Side-chain edits in a minibinder against a bacterial SCP2 domain

The target was a bacterial SCP2 domain-containing protein, or possibly one domain of it. Its binding site was a mostly helical surface rich in methionine.

Target sequence: MSLDALAEAVRGRAAGGPALDARVKFDLGADGFIVLDGTGPAPAVSIGDAPADVTLTMKAETLRRMVDGSLSPTMAYMTGKIKANGSLSVGMKLAALLDD

Starting minibinder, 94 residues: SRTAAEREAILAIRIVKRFLRQRADSLPKWSAEEVKTGLEATQEIIDNYRRVFGRDNSAGRKLRKVEKLLGEPELTPENLRAAADYLQEILDAQ

Predicted starting complex, target first:
């Protein structure tokens, strides 16, 4: 899955849930950055390193599995596949949004 | 009013509750290694809650019940739900 396709999948999952009212940065290491902007009337994504309320560091494969439903975000947090820096409450909101 | 550390400890309890409920409802969705790691993280979160809020109180008694349930040789859906219910009682008291 390309980085662009992964970013669109993230946007699609966010659009299906309640408003996040925050920005989340996905740091995928060598695979790059995705920023989910949930502060507007609809979620938007961008490729690249931009400011966010929380940065979630994970492998691109981990993010892919979360957005395709094969890995629970709650389990990914619990099993150490995600490192979070920044707003813990925003990270919790995102986990809840993606778990459903 | 709560400190940042108190708020974070409470939110971490919410994550553990969701983990236990998801495990109870989705058996056997996760690998044995994933479940083991999640249970270890659960204990770390409980330990941190005790550091922040102390041990000799109502929440501390409920956390000891959670530890007993999760220490059983077999993690049945019933025991996982019971543990999650104790965590919900802690959250409801906040």
């Amino acid at each position: 899955m390309s980085l662009d396709a992964l970013a669109e999948a993230v946007r699609g999952r966010a659009a299906g849930g309640p408003a996040l009212d925050a920005r989340v940065k996905f740091d995928l290491g060598a695979d790059g950055f995705i920023v989910l902007d949930g502060t507007g009337p609809a979620p938007a994504v961008s490729i690249g390193d931009a400011p966010a309320d929380v940065t979630l560091t994970m492998k691109a494969e981990t993010l892919r599995r979360m957005v395709d439903g094969s890995l629970s975000p709650t389990m990914a947090y619990m099993t150490g596949k995600i490192k979070a820096n920044g707003s813990l409450s925003v990270g919790m909101k995102l986990a809840a949004l993606l778990d459903d | 009013s709560r400190t940042a550390a108190e708020r974070e400890a409470i939110l971490a309890i919410r994550i553990v509750k969701r983990f236990l409920r998801q495990r109870a409802d989705s058996l056997p969705k996760w690998s044995a290694e994933e479940v083991k790691t999640g249970l270890e993280a659960t204990q770390e979160i409980i330990d941190n809650y005790r550091r922040v809020f102390g041990r000799d109180n109502s929440a501390g008694r409920k956390l000891r019940k959670v530890e007993k349930l999760l220490g059983e040789p077999e993690l049945t859906p019933e025991n996982l739900r019971a543990a999650a219910d104790y965590l919900q009682e802690i959250l409801d008291a906040q």

The target's Met75, Tyr77, Met78, Leu88 and Met92 offered nonpolar surface, accompanied by polar Ser72, Thr74, Thr79, Lys81 and Ser89. The binder faced them with its first two helices and the connecting loop. Below, residues numbered above 70 are always the target's, and the rest are the binder's. All structures and outcomes were computed, with no affinity measured. Each variant was compared with its parent, the best design up to that point.

The first variant combined Arg14Ala in helix 1 with Ala41Lys in helix 2. Arg14 had no consistent target contact, while Ala41 lay against Met78. Predicted affinity was higher, and this variant became the parent. Lys41 reached both Tyr77 and Met78, and the binder's Ile15, Val16 and Arg18 gained contacts. Lysine's long hydrocarbon stem may have covered more nonpolar surface, though neither edit was tested alone.

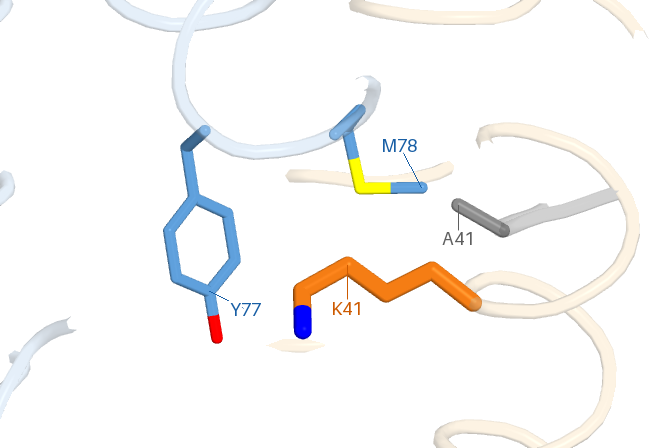
Ala41Lys is shown with the old side chain in gray, the new one in orange and the target's Tyr77 and Met78 in blue. Dashes in these pictures mark polar contacts in a single prediction; the text goes by what most predictions agree on, which may be fewer bonds.

Glu8Ile and Trp30Tyr changed a helix 1 residue touching Leu88 and a loop residue touching Met75. Predicted affinity was about the same, so the parent stayed. Ile8 met Ser89 and Met92, and Tyr30 kept Met75, but Ile15 lost Tyr77 and Leu88. Gains and losses may have cancelled.

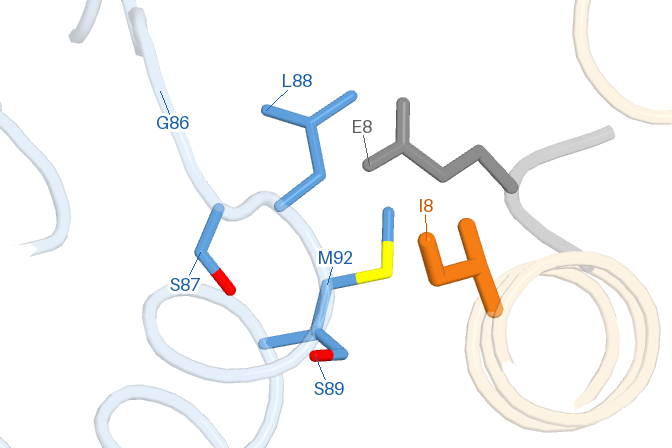
Glu8Ile is shown near the target's Leu88, Ser89 and Met92.

Trp30Arg alone replaced the loop's aromatic ring against Met75. It was expected to make little difference to binding and was not kept. Arg30 only grazed Met75, suggesting that the ring contributed little.

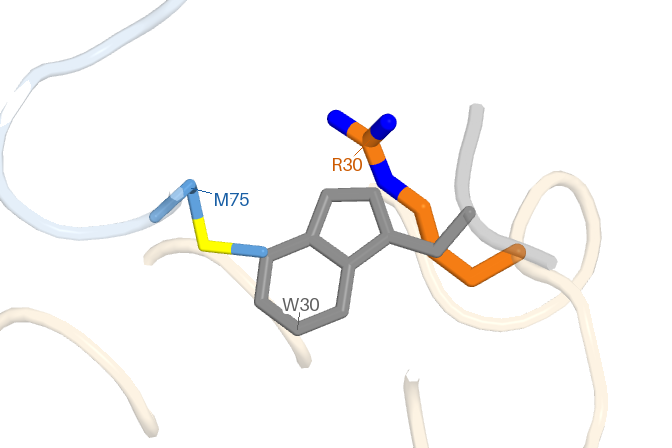
Trp30Arg is shown beside the target's Met75.

Arg18Pro removed a helix 1 side chain that hydrogen-bonded to Thr74 and formed a salt bridge with Asp99. It was predicted to strengthen binding and was carried forward. Pro18 merely brushed Met75, Ile15 traded Tyr77 and Leu88 for Thr74, and Trp30 gained Thr79. These contacts did not explain the gain, particularly as proline usually destabilizes helices.

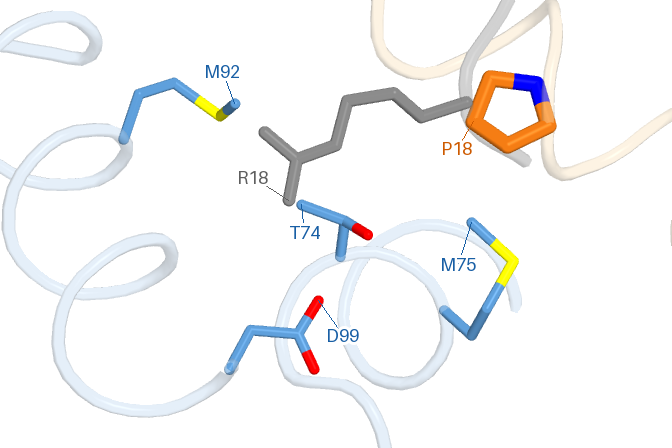
Arg18Pro is shown with the target's Thr74, Met75, Met92 and Asp99.

Gln22Phe came with Glu34Pro. Gln22 in helix 1 had rested on Met75, while Glu34 in helix 2 touched Thr79 and formed a salt bridge with Lys81. Predicted affinity was far lower, and both edits were dropped. Phe22 kept Met75, but the bridge vanished, as did a backbone hydrogen bond between the binder's Gly38 and Met78. Lost charge pairing or a distorted helix 2 could have been responsible, though Phe22 may have contributed.

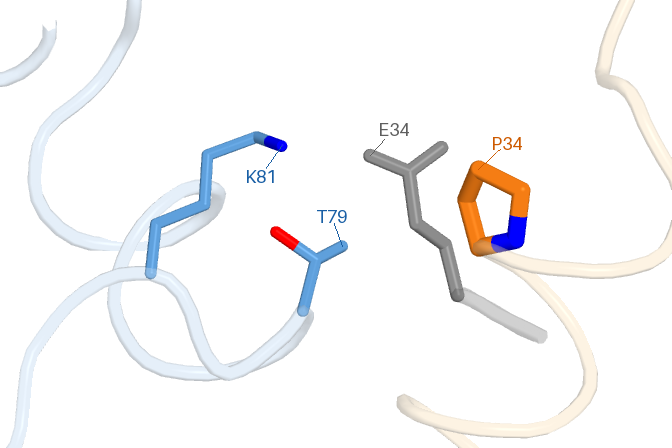
Glu34Pro is shown with the target's Thr79 and Lys81.

Pro18Leu and Glu34His altered the light contact with Met75 and the same bridge to Lys81. The pair was predicted to weaken binding greatly and was discarded. Leu18 skimmed Thr74 and Met92, while His34 lay on Met75 without bridging to Lys81. The shared loss in both variants pointed to the salt bridge, without isolating it.

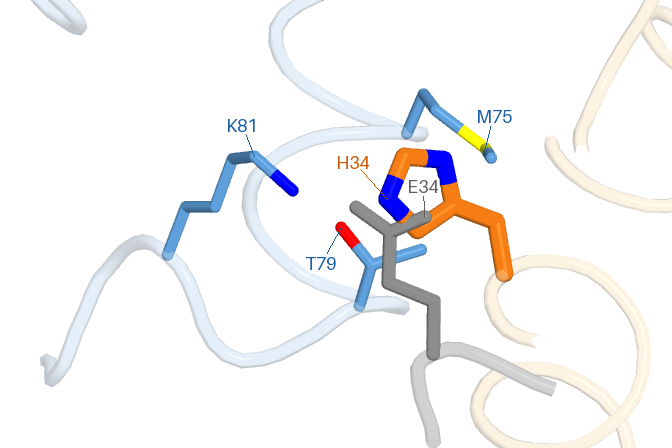
Glu34His is shown with the target's Met75, Thr79 and Lys81.

Ile15Met and Phe19Ile reshaped the middle of helix 1, where Ile15 touched Thr74, Met78 and Met92, and Phe19 touched Met75 and Met78. Predicted affinity fell sharply, and the parent stood. The binder could not be placed reliably, leaving no contacts to interpret. Since both replacements were hydrophobic, shape probably mattered at one or both positions.

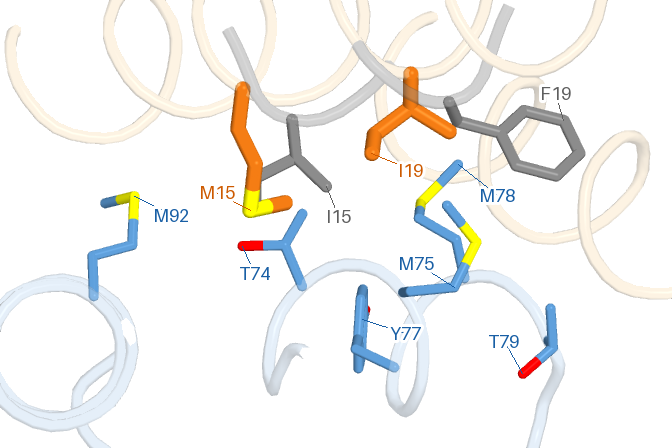
Ile15Met and Phe19Ile are shown with target residues including Met75, Met78 and Met92.

Arg23Leu was paired with Trp30Arg. Arg23 in helix 1 had no stable target contact, and Trp30 now touched Met75 and Thr79. The edits were expected to help binding, and both entered the parent. Leu23 lightly met Met75, and Arg30 lay against it. Gln22 gained a hydrogen bond to Ser72, Pro18 reached Thr74, and Ile15 exchanged Thr74 for Tyr77. Trp30Arg's earlier neutrality hinted that Leu23 mattered, but that comparison involved a different parent.

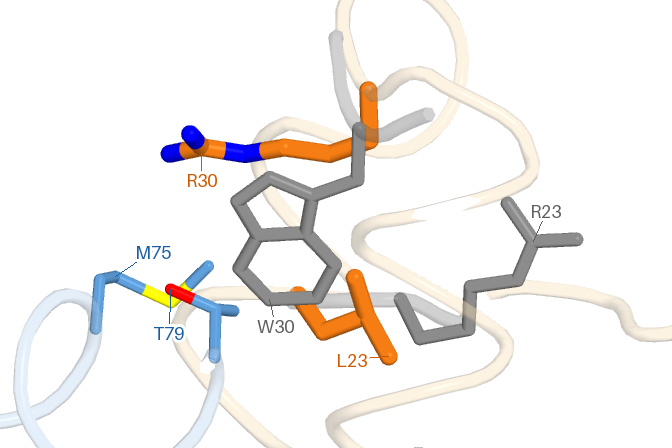
Arg23Leu and Trp30Arg are shown with the target's Met75 and Thr79.

Ala12Phe and Ile15Ser redistributed bulk along helix 1. Ala12 had scarcely reached Leu88, whereas Ile15 nestled among Tyr77, Met78, Leu88 and Met92. Predicted affinity was much lower, and neither edit was kept. Phe12 covered Tyr77, Leu88 and Met92, but Ser15 retained only Met92, and the binder's Leu11, Val16 and Pro18 lost contacts. The added ring apparently could not substitute for isoleucine's fit.

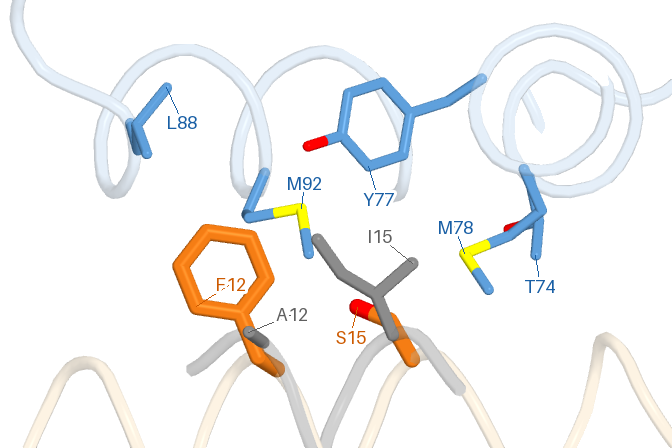
Ala12Phe and Ile15Ser are shown with target residues including Tyr77, Met78, Leu88 and Met92.

Leu23Ile and Gly38Tyr changed residues in faint contact with Met75 and Met78, respectively. They were expected to hurt binding and were dropped. Ile23 had no lasting contact, Tyr38 met Met75, and the binder shifted, taking Leu11 and Ile15 off Met92. Helix 2 may have lacked room for a ring in place of glycine.

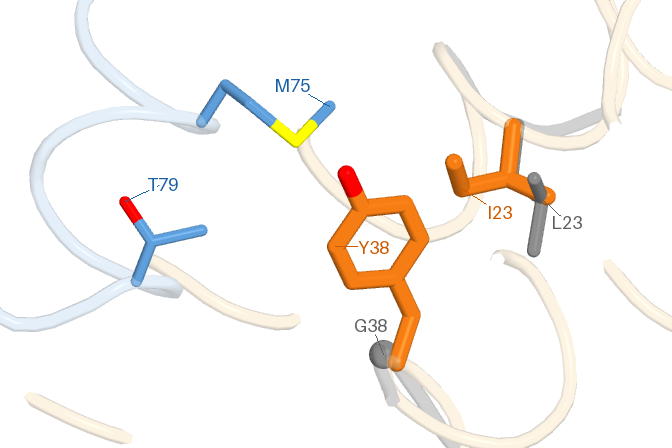
Gly38Tyr and Leu23Ile are shown near the target's Met75 and Thr79, with the old binder laid onto the new pose.

Leu11Ala shortened a helix 1 side chain lying on Ser89 and Met92, while Leu39Lys changed a helix 2 residue without a regular target partner. Predicted affinity hardly moved, and the parent remained. Ala11 made only glancing contacts, but Glu8 settled against Leu88 and hydrogen-bonded to its backbone, perhaps compensating.

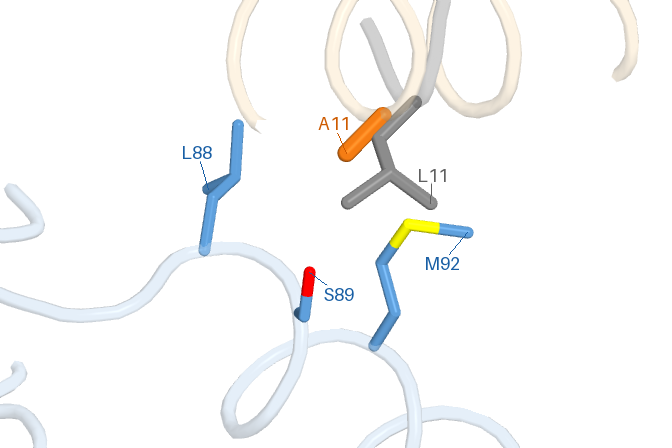
Leu11Ala is shown with the target's Leu88, Ser89 and Met92.

Ile15Phe enlarged the side chain amid Tyr77, Met78, Leu88 and Met92. It was predicted to weaken binding and was set aside. Phe15 added Thr74 and Ala95 but lost Leu88, while Val16 left Met78 and Pro18 left Thr74. The ring probably reached farther at its neighbors' expense.

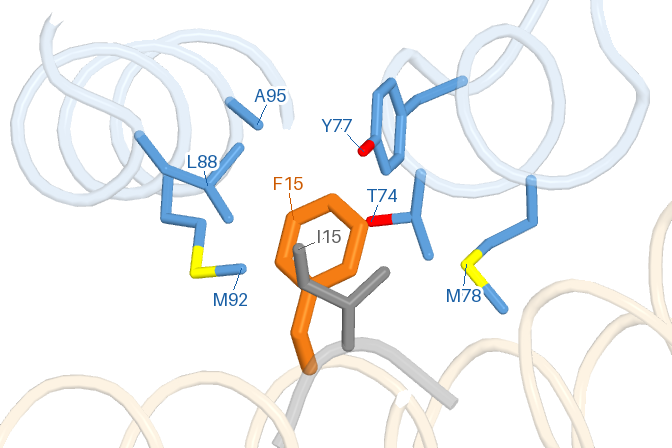
Ile15Phe is shown with target residues including Tyr77, Met78, Met92 and Ala95.

Ile15Lys put a charge into the same nonpolar cluster. Predicted affinity was far lower, so isoleucine stayed. Lys15 held only Met92, and Leu11, Val16 and Pro18 each lost a contact. Burying a charge is costly, which likely kept lysine from filling isoleucine's place.

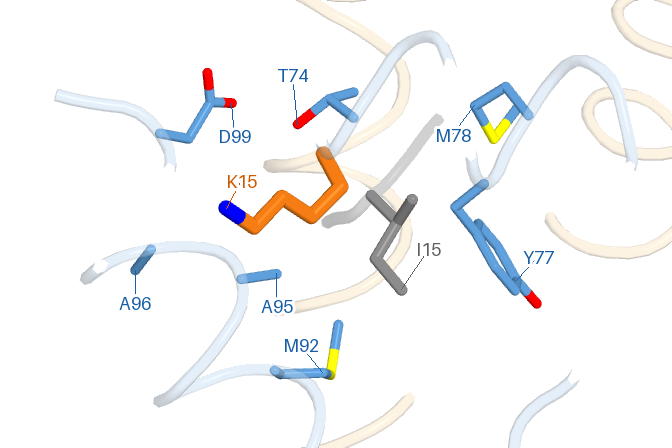
Ile15Lys is shown with target residues including Tyr77, Met78, Met92 and Asp99.

Thr37Val swapped a hydroxyl for a methyl where helix 2 touched Thr79. Predicted affinity was essentially unchanged, and the edit was not adopted. The similarly shaped Val37 kept the contact, suggesting that the hydroxyl was dispensable.

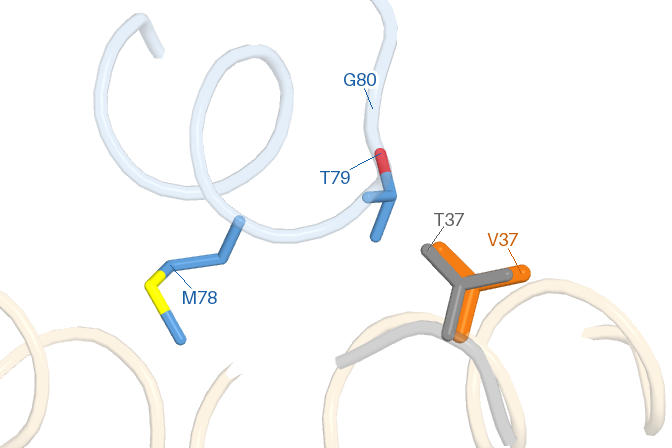
Thr37Val is shown with the target's Met78, Thr79 and Gly80.

Glu8Lys reversed a charge at the edge of Leu88, and Leu11Phe enlarged the residue on Ser89 and Met92. Together they were expected to hurt binding, and the parent was retained. Both new side chains lay against Leu88, and Phe11 kept the earlier partners, so the contacts offered no clear explanation.

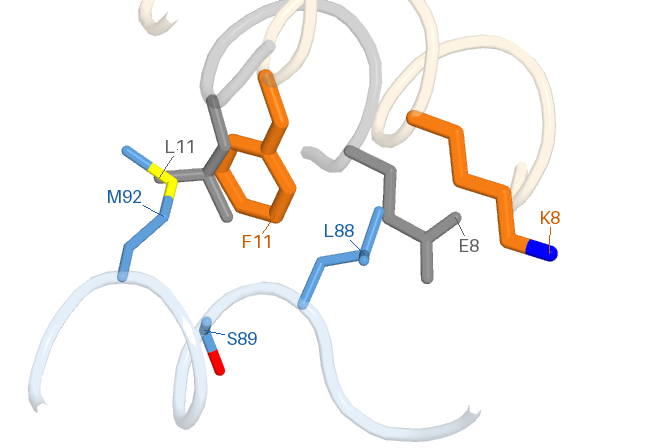
Glu8Lys and Leu11Phe are shown with the target's Leu88, Ser89 and Met92.

Arg30Met removed the charge from the loop residue on Met75. Predicted affinity was similar, and arginine stayed. Met30 also touched Met75, consistent with a tolerant position.

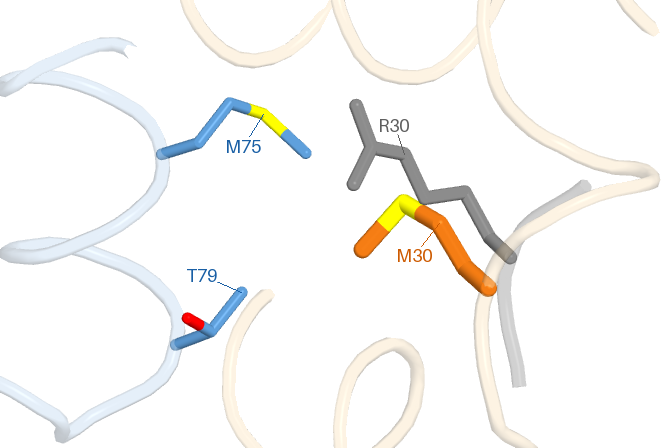
Arg30Met is shown with the target's Met75 and Thr79.

Glu8Asp shortened the acidic side chain that grazed Leu88. It was expected neither to help nor to hurt binding and was not kept. Asp8 made the same marginal contact, which probably contributed little at either length.

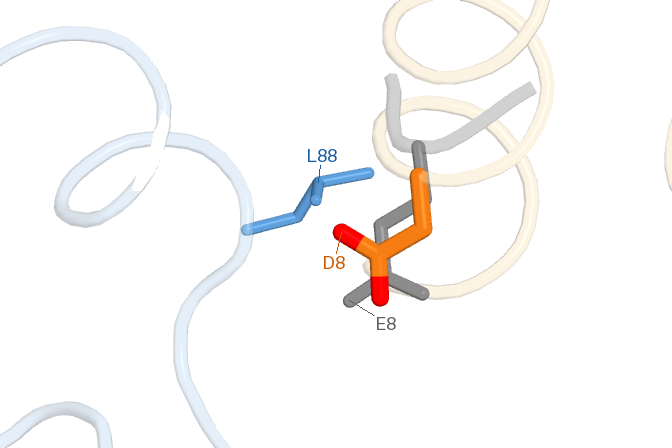
Glu8Asp is shown beside the target's Leu88.

The best design overall carried Arg14Ala, Arg18Pro, Arg23Leu, Trp30Arg and Ala41Lys. Its interface was modelled with confidence, and its predicted affinity was far higher than that of the starting design.

Final sequence: SRTAAEREAILAIAIVKPFLRQLADSLPKRSAEEVKTGLEKTQEIIDNYRRVFGRDNSAGRKLRKVEKLLGEPELTPENLRAAADYLQEILDAQ

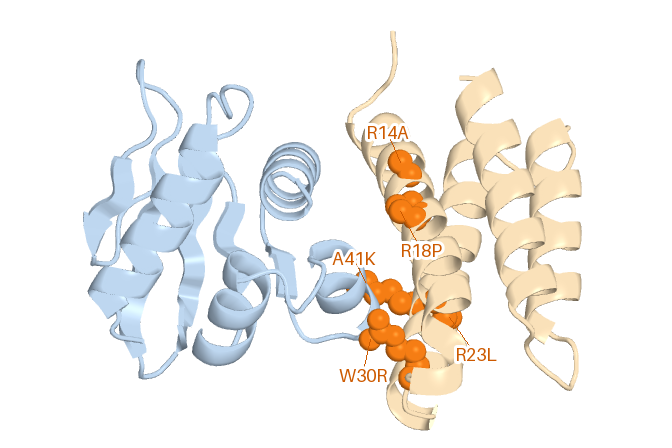
The final complex is shown with the target in pale blue, the binder in pale orange and side chains differing from the start as orange spheres.

Against this target, the predictions favored a closely fitted hydrophobic face on binder helix 1. Ile15 sat among the target's Tyr77, Met78, Leu88 and Met92, supported by Val16 on Met78, Phe19 on Met75 and Met78, and Leu11 on Ser89 and Met92. Around this center, the favored design placed Pro18 against Thr74, Leu23 near Met75, the long Lys41 across Tyr77 and Met78, and Ile45 on Met78. Its polar links were Gln22 to Ser72 and the acidic Glu34 to Lys81. Position 30 accepted aromatic, basic or aliphatic side chains, and position 37 took threonine or valine.

The predictions argued most directly against a positive charge or an aromatic ring at binder position 15. Less certainly, because the edits came in pairs, they disfavored serine there, reshaping positions 15 and 19 together, losing the acid at 34, adding bulk at 38, and combining lysine at 8 with phenylalanine at 11.